# Supplementary Note: A nanobody interface on a PKD domain-containing protein from *Streptomyces*

## The target surface and the starting interface

The surface covered by the binder combines exposed aromatic side chains with a polar edge of glutamines, an asparagine and an arginine. It belongs to a PKD domain-containing protein from *Streptomyces*, and most of it lies on strands. The binder is a nanobody. All structures and binding effects described here were computed, not measured; plausible as they may be, they remain predictions.

Target sequence: TVRAGRPPAGEEPTASFTVFCMQDVCDFDARRSSDPDGDIASYAWDFGDGTGGSGATVSHRYPAAQQNYTVRLTVTDTAGHTGTATRTLQCWNLGTSAFCFPR

Starting nanobody sequence: EVQLVESGGGVVQPGGSLRLSCVASRITRPPFLMAWYRQTPGNQRDWLATIDLSGYTDYADSVKGRFTVSRDNAKNTVYLQMNSLRPEDTALYYCRDVRNNYWGQGTLVTVSS

A model of the two together, with the target as the first chain:
Amino acid sequence: TVRAGRPPAGEEPTASFTVFCMQDVCDFDARRSSDPDGDIASYAWDFGDGTGGSGATVSHRYPAAQQNYTVRLTVTDTAGHTGTATRTLQCWNLGTSAFCFPR
Amino acid sequence: EVQLVESGGGVVQPGGSLRLSCVASRITRPPFLMAWYRQTPGNQRDWLATIDLSGYTDYADSVKGRFTVSRDNAKNTVYLQMNSLRPEDTALYYCRDVRNNYWGQGTLVTVSS
């Protein structure tokens, strides 16, 4: 087992997340994010509706509105390098709540 | 349970047009949210357009101005009118009942000279 991997040039972490929505509540999971040099130090979320969150997993309720939201995950490694990922959600107004799905 | 069948795919030259149809059967009322997607080999399905029961629509930037989704609720049919087709529009095209998460089998569109 000879080669400890040196990270390649451009050592930013890779942000990656999944999303699952039950009506207007969406669960986000960033635990597939990775870093060539070590551990991810932080996870920051922009939910696209003017609010944010933190942590490798988060849950968010969207307003009862007809709107698309761009969700952005930013991960930061222990050296301070960042990576980002985005996904668009369509939310359709059902009156008292939204129905949201990732497109 | 809803059954969705796409049709209207075929071979067309660049700059040409096709109209796809998606017929929903085994239903008592038209599905609330319908969408069109497309898929190329080795890739996930890409969202193209969504239409609700009232006729409100939304489109992916890559197809805005070229593709138009419409529906005829009396026939339980959703259409995708595709104009100004390009080779990169070559794909398998699916319709989807979004709220209930049912998919059709797909219809193949090939744009080549």

Residues are numbered sequentially along each chain. On the target, W92, F99, F101 and P102 supply the aromatic and apolar strand surface, with L94 in a loop beside it. Q66, Q67, N68 and Q90 form the polar strand portion, and R103 sits in a loop nearby.

In the starting model, CDR1 of the binder placed F32 against L94 and L33 against W92 and F99. In CDR2, T50 hydrogen-bonded to Q90 and touched W92, D52 lay against W92, and Y56 covered Q66 and W92. D58 hydrogen-bonded to N68 and Q90 and formed a salt bridge with R103. In CDR3, V98 met F101 and R99 lay along F99. Framework residue W47 rested on Q90 and R103. This design was the first template.

## Three loops around L94, W92 and F101

The first variant was F32Y/D52E/Y56K/R96Y. In the template, F32 touched L94, D52 touched W92, Y56 covered Q66 and W92, and R96 only grazed F101. The combination was disfavored by the calculation, and the template stood. Its pose was too uncertain to assign new contacts. Tyrosine at 32 would bring a polar hydroxyl towards apolar L94, a possible contributor, but the four changes cannot be separated.

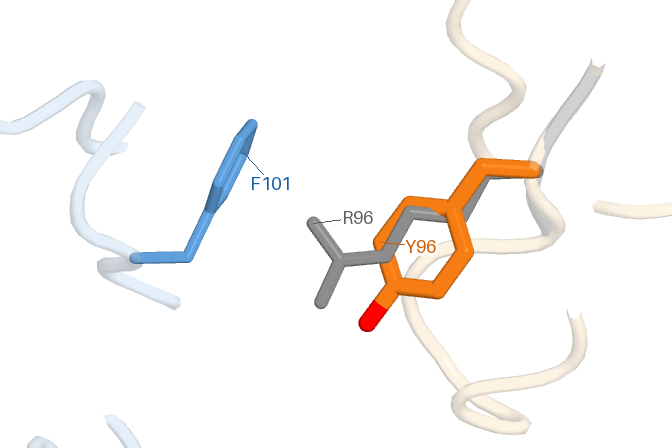
R96Y in the binder, laid onto the earlier design's pose near target residue F101, with the old side chain gray, the new one orange and the target blue. Throughout, dashed lines are the polar contacts of just the one model drawn; the text follows the consensus of the predictions, so the two can differ.

## The polar edge and position 58

The next variant, D52V/D58E/R99E, altered the W92 contact of D52, the polar network of D58 with N68, Q90 and R103, and the F99 contact of R99. The calculation disfavored it, so the template was again retained. No dependable arrangement emerged for the new side chains. E58 keeps the negative charge but is longer, which may have upset the compact pairing made by aspartate; the other two changes could equally be responsible.

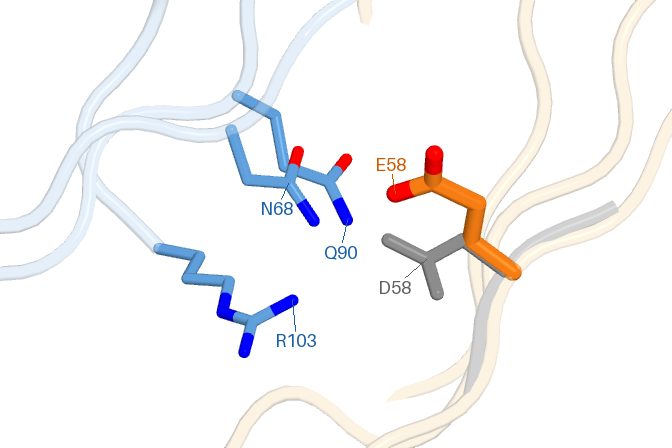
D58E in the binder, laid onto the earlier design's pose beside target residues N68, Q90 and R103.

D58M then changed the same position alone, replacing the side chain that hydrogen-bonded to N68 and Q90 and bridged to R103. This variant was favored by the calculation, and D58M was carried into the template. M58 gave up the polar interactions and lay across Q66, Q67, Q90 and W92, while Y56 loosened its hold on W92. The likely reason is that a long, flexible, apolar side chain gains more from W92 and its neighbors than the charged one did from its polar partners.

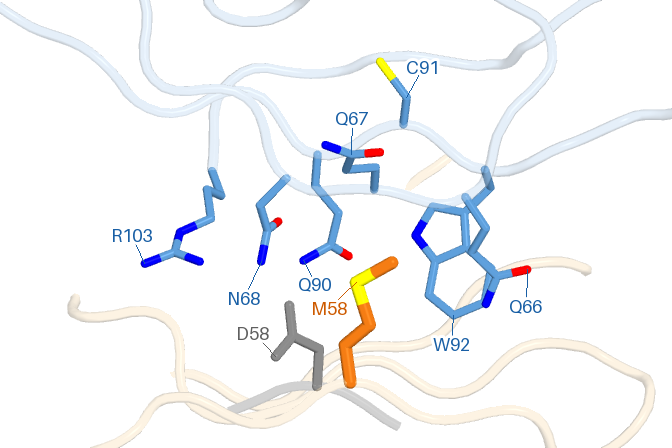
D58M in the binder, with target residues Q66, Q67, N68, Q90, C91, W92 and R103.

## The aromatic surface under L33, T50 and R99

L33F/T50F/R99L changed three residues over the target's aromatic surface. L33 had touched W92 and F99, T50 had hydrogen-bonded to Q90 while touching W92, and R99 had lain on F99. The calculation strongly disfavored this variant, and the template was unchanged. The modelled placement was not reliable enough to read contacts from. The phenylalanine side chain cannot replace a threonine hydrogen bond, and two added rings may have been too bulky, though no single change can be blamed.

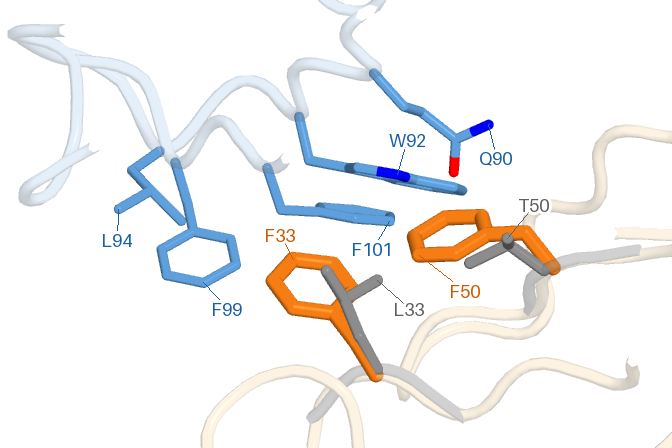
L33F and T50F in the binder, laid onto the earlier design's pose near target residues Q90, W92, L94, F99 and F101.

## Position 58 with its CDR1 and CDR3 neighbors

F32L/M58E/R99E affected F32 on L94, M58 across Q66, Q67, Q90 and W92, and R99 on F99. It was disfavored by a wide margin in the calculation, leaving the template as it was. Where the replacements would settle remained unclear. Glutamate puts a charge where M58 had made apolar contact with W92, a plausible penalty, but F32L and R99E came with it.

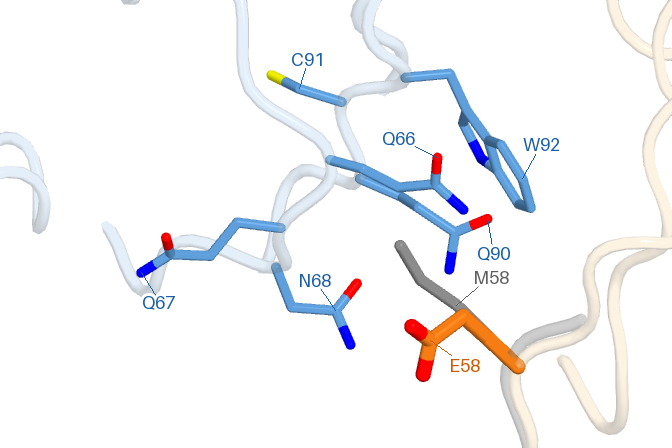
M58E in the binder, laid onto the earlier design's pose near target residues Q66, Q67, N68, Q90, C91 and W92.

A close relative, F32L/M58Q/R99E, kept the same partners but put neutral glutamine at 58, in place of the methionine spanning Q66, Q67, Q90 and W92. F32 and R99 again started from their contacts with L94 and F99. This variant, too, was strongly disfavored by the calculation and was not adopted. The model offered no trustworthy new contacts. Removing the charge at 58 was therefore not enough to rescue this combination; glutamine's polarity may still suit W92 poorly, but the shared changes could dominate.

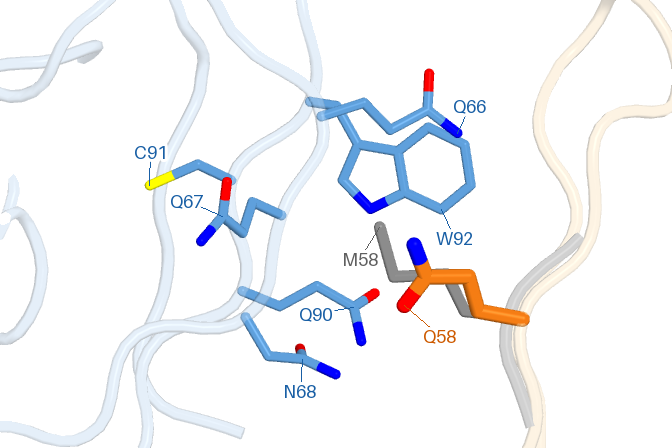
M58Q in the binder, laid onto the earlier design's pose near target residues Q66, Q67, N68, Q90, C91 and W92.

Y56N/T57Y/M58Y rebuilt a short stretch of CDR2. Y56 made only light contact with Q66 and W92, T57 brushed W92, and M58 provided the broad contact described above. The calculation strongly disfavored the variant, so none of its changes entered the template. The new loop could not be placed with confidence. Two tyrosines are bulkier and stiffer than the residues they replaced, which may have crowded the site, although the effect of each is unknown.

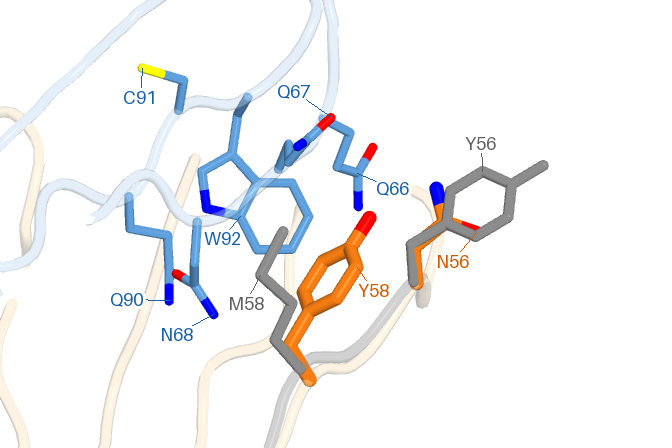
Y56N and M58Y in the binder, laid onto the earlier design's pose near target residues Q66, Q67, N68, Q90, C91 and W92.

## Single changes in CDR3 and CDR2

R99L was examined alone, replacing the arginine that lay along F99. In this template it was strongly disfavored by the calculation, and R99 stayed. The pose was too uncertain to show what L99 would touch. The contacts do not explain the result, since apolar leucine might have been expected to suit F99.

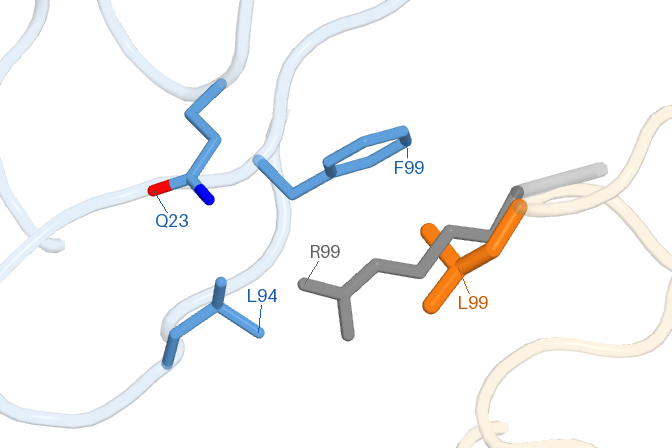
R99L in the binder, with target residues Q23, L94 and F99.

M58I likewise stood alone, at the position where methionine touched Q66, Q67, Q90 and W92. The calculation disfavored it strongly, and M58 was kept. No settled set of contacts could be assigned to I58. Isoleucine is apolar too, but shorter and branched, so it probably cannot spread over this surface as methionine does.

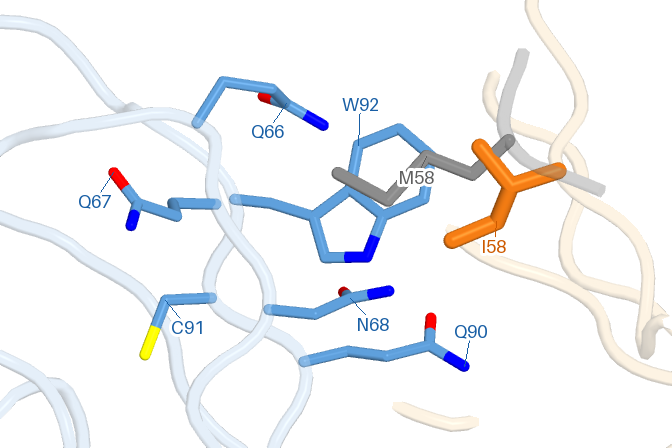
M58I in the binder, with target residues Q66, Q67, N68, Q90, C91 and W92.

N100G changed a CDR3 residue with no lasting contact to the target. It was neither favored nor disfavored by the calculation, and N100 remained in the template. G100 made no lasting contact either, which fits the absence of a clear effect.

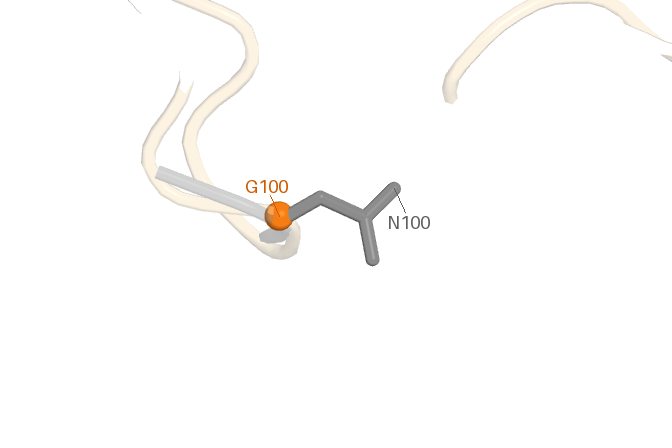
N100G in the binder, at a position with no target residue close enough to be drawn.

## CDR1 and CDR3 beside L94 and F99

F32M/Y56Q/R99L brought together the F32 contact with L94, the light touch of Y56 on Q66 and W92, and the R99 contact with F99. The calculation favored this variant, and all three changes joined the template. L99 reached both L94 and F99, M32 had no steady partner, Q56 still made only light contact, and the backbone of T57 gained a hydrogen bond to Q66. Since R99L alone had been strongly disfavored, its new neighbors appear to matter; with them, an apolar side chain could plausibly use the L94 and F99 surface.

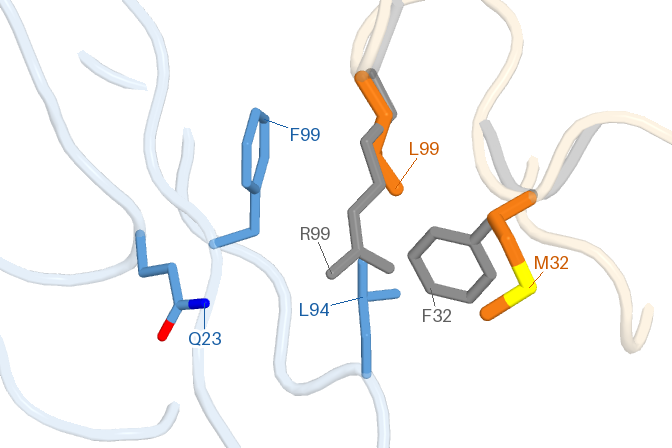
F32M and R99L in the binder, with target residues Q23, L94 and F99.

## CDR2 across W92 and Q66

Q56Y/M58D/L99R put the starting residues back at three positions while leaving M32 in place. The template's Q56 lightly touched Q66 and W92, M58 spanned Q66, Q67, Q90 and W92, and L99 covered L94 and F99. The calculation strongly disfavored this variant, and the template was retained. D58 hydrogen-bonded to N68 and touched W92, but did not recover its earlier bond to Q90 or bridge to R103. R99 touched only F99, Y56 grazed W92, and the T57 backbone bond to Q66 disappeared, even as M32 and L33 gained contact with L94. Losing apolar cover at 58 and 99 together is a likely cause, without showing which mattered more.

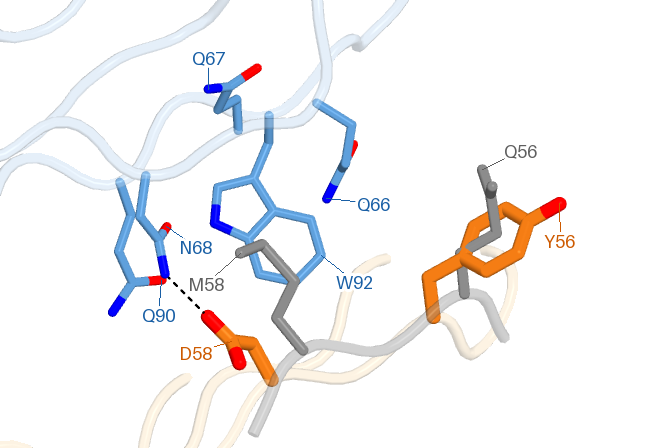
Q56Y and M58D in the binder, with target residues Q66, Q67, N68, Q90 and W92.

D52A tested the residue lying against W92. The calculation neither favored nor disfavored it, so D52 stayed for the time being. A52 still touched W92, M32 gained contact with L94, and Q56 hydrogen-bonded to Q66. The charge at 52 is evidently not needed for contact with W92, though why the added contacts brought no predicted gain is unclear.

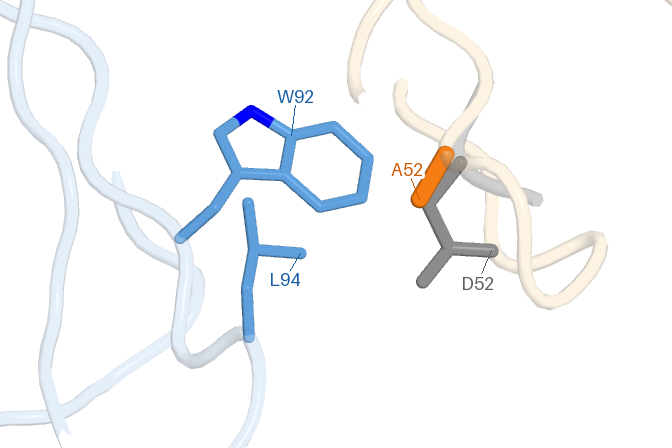
D52A in the binder, with target residues W92 and L94.

L33N/Q56K/T57S changed L33, which touched W92 and F101 in this template, along with lightly placed Q56 and T57, whose backbone bonded to Q66. It was strongly disfavored by the calculation and set aside. The model did not settle on readable contacts. Asparagine is polar and would face an aromatic surface at 33, a probable cost, but the other changes were not tested separately.

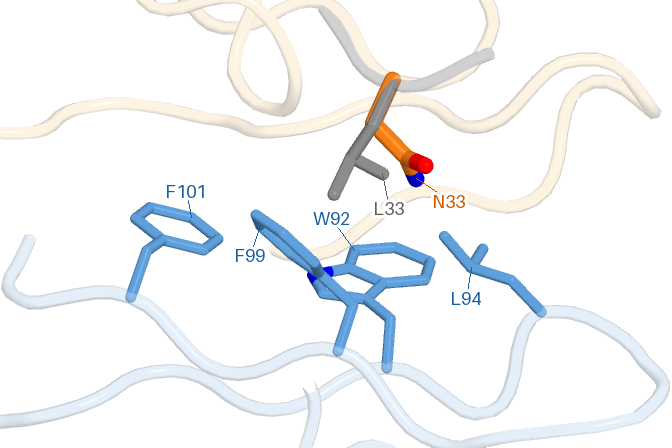
L33N in the binder, laid onto the earlier design's pose near target residues W92, L94, F99 and F101.

## CDR1, CDR2 and CDR3 changed together

P31L/D52A/S54N/L99M spanned all three loops. P31 and S54 had no steady target contact, D52 lay against W92, and L99 touched L94 and F99. The calculation favored the variant, and all four changes were carried forward. A52 kept W92, M99 kept L94 and F99, and L33 added L94 to its contacts; L31 and N54 remained without steady partners. Flexible, apolar M99 suits its surroundings, but the gain cannot be assigned to it. D52A had been neutral alone, and the other three were not isolated.

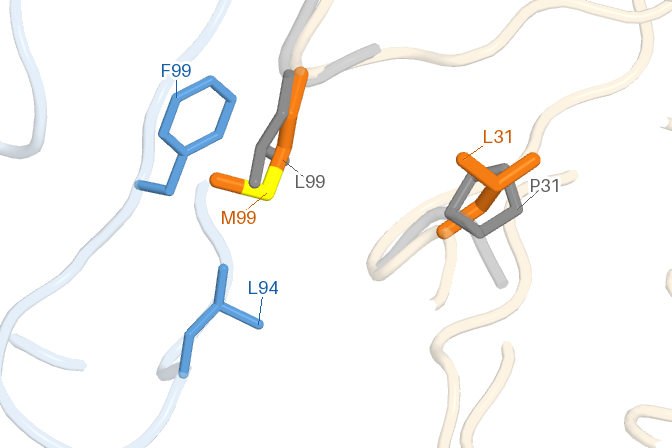
P31L and L99M in the binder, with target residues L94 and F99.

L33V/T50A/A52L/M99L affected L33 on W92, L94 and F99, T50 on Q90 and W92, A52 on W92, and M99 on L94 and F99. The calculation strongly disfavored it, leaving the template intact. Its side chains lacked a dependable placement. Alanine cannot make the side-chain hydrogen bond available to threonine, and valine is smaller than leucine; either loss could contribute, as could the remaining changes.

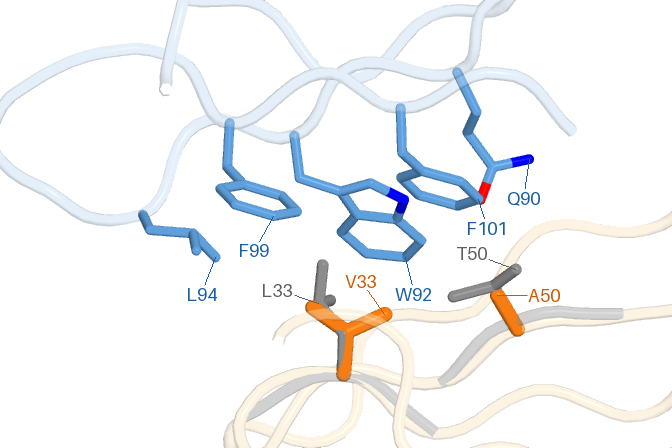
L33V and T50A in the binder, laid onto the earlier design's pose near target residues Q90, W92, L94, F99 and F101.

L33F/A52P/R96K began from L33 on W92, L94 and F99, A52 on W92, and R96 lightly touching F101 and P102. This variant was also strongly disfavored by the calculation and was not carried forward. F33 touched W92, F99 and F101 but lost L94, as did M99. P52 kept W92, K96 had no steady contact, and a backbone bond from Q56 to Q66 replaced the one from T57. The larger ring at 33 may have disturbed the fit around L94, though the three changes remain entangled.

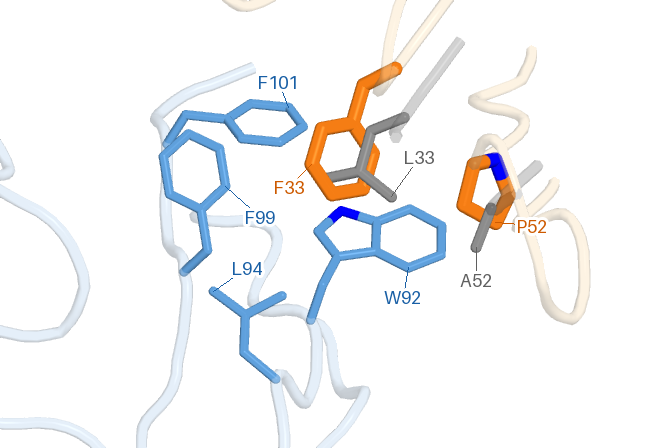
L33F and A52P in the binder, with target residues W92, L94, F99 and F101.

L33I/T50Y/T57I/M58F altered L33 on W92, L94 and F99, T50 on Q90 and W92, the T57 backbone bond to Q66, and M58 across Q66, Q67, Q90 and W92. The calculation strongly disfavored the variant, and the template was unchanged. No new contacts could be read with confidence. The rigid rings at 50 and 58 may fit less well than the smaller threonine and flexible methionine, but four simultaneous changes leave the cause open.

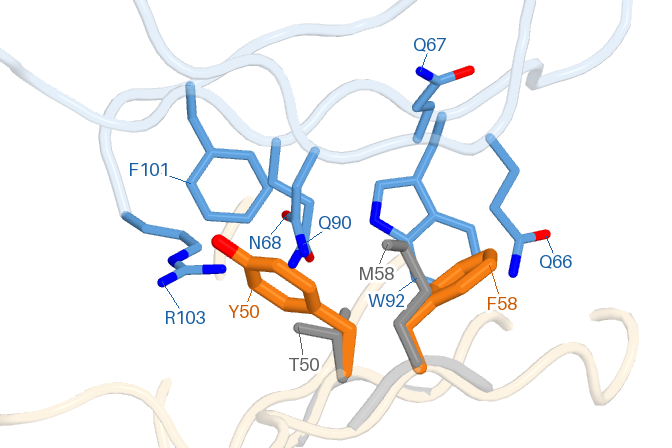
T50Y and M58F in the binder, laid onto the earlier design's pose near target residues Q66, Q67, N68, Q90, W92, F101 and R103.

## The resulting interface

The best design overall was the template formed by P31L/D52A/S54N/L99M. Relative to the start it carried P31L/F32M/D52A/S54N/Y56Q/D58M/R99M, and the calculation strongly favored it over that start. Confidence in its modelled interface was moderate.

Final nanobody sequence: EVQLVESGGGVVQPGGSLRLSCVASRITRPLMLMAWYRQTPGNQRDWLATIALNGQTMYADSVKGRFTVSRDNAKNTVYLQMNSLRPEDTALYYCRDVMNNYWGQGTLVTVSS

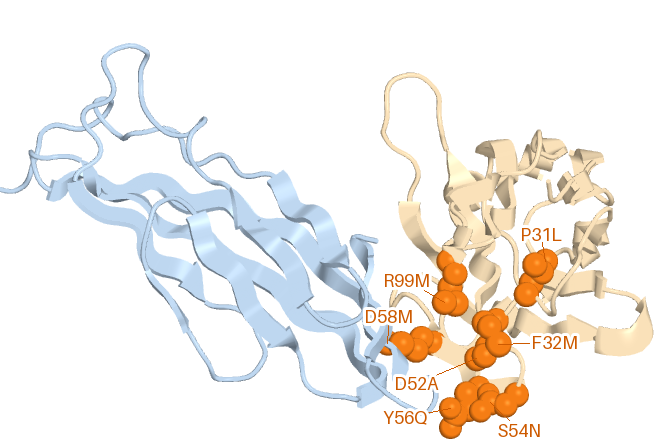
The whole final complex, with the target pale blue, the binder pale orange and the side chains that differ from the start shown as orange spheres.

## What this target wants from a binder

The predictions favor an apolar center with selected polar contacts. Position 58 gives the clearest lesson: methionine, long and flexible, across Q66, Q67, Q90 and W92. Isoleucine failed there alone in the calculation; aspartate, glutamate, glutamine, tyrosine and phenylalanine appeared in disfavored combinations after methionine was adopted, so their individual costs are less certain.

Leucine at 33 is the best-supported choice against W92, L94 and F99. Phenylalanine, valine, isoleucine and asparagine all accompanied disfavored results, but never alone. Threonine at 50 combines a hydrogen bond to Q90 with contact to W92; phenylalanine, alanine and tyrosine fared poorly there, again only in combinations.

Position 99 depends on context. Leucine was disfavored beside F32 and Y56, yet belonged to a favored variant with M32 and Q56, and methionine later served in the best design. An apolar residue facing L94 and F99 is therefore advisable only with compatible neighbors. Glutamate there appeared only in disfavored groups.

At 52, alanine can replace aspartate while still touching W92. T57 is worth keeping for its backbone bond to Q66, though its replacements were never isolated. W47 on Q90 and R103, and V98 on F101, were never varied, so their contacts merit preservation without proof that they are essential. The main things to avoid are charge or stiff bulk at 58 and changes that disturb the shared apolar contact around W92, L94 and F99.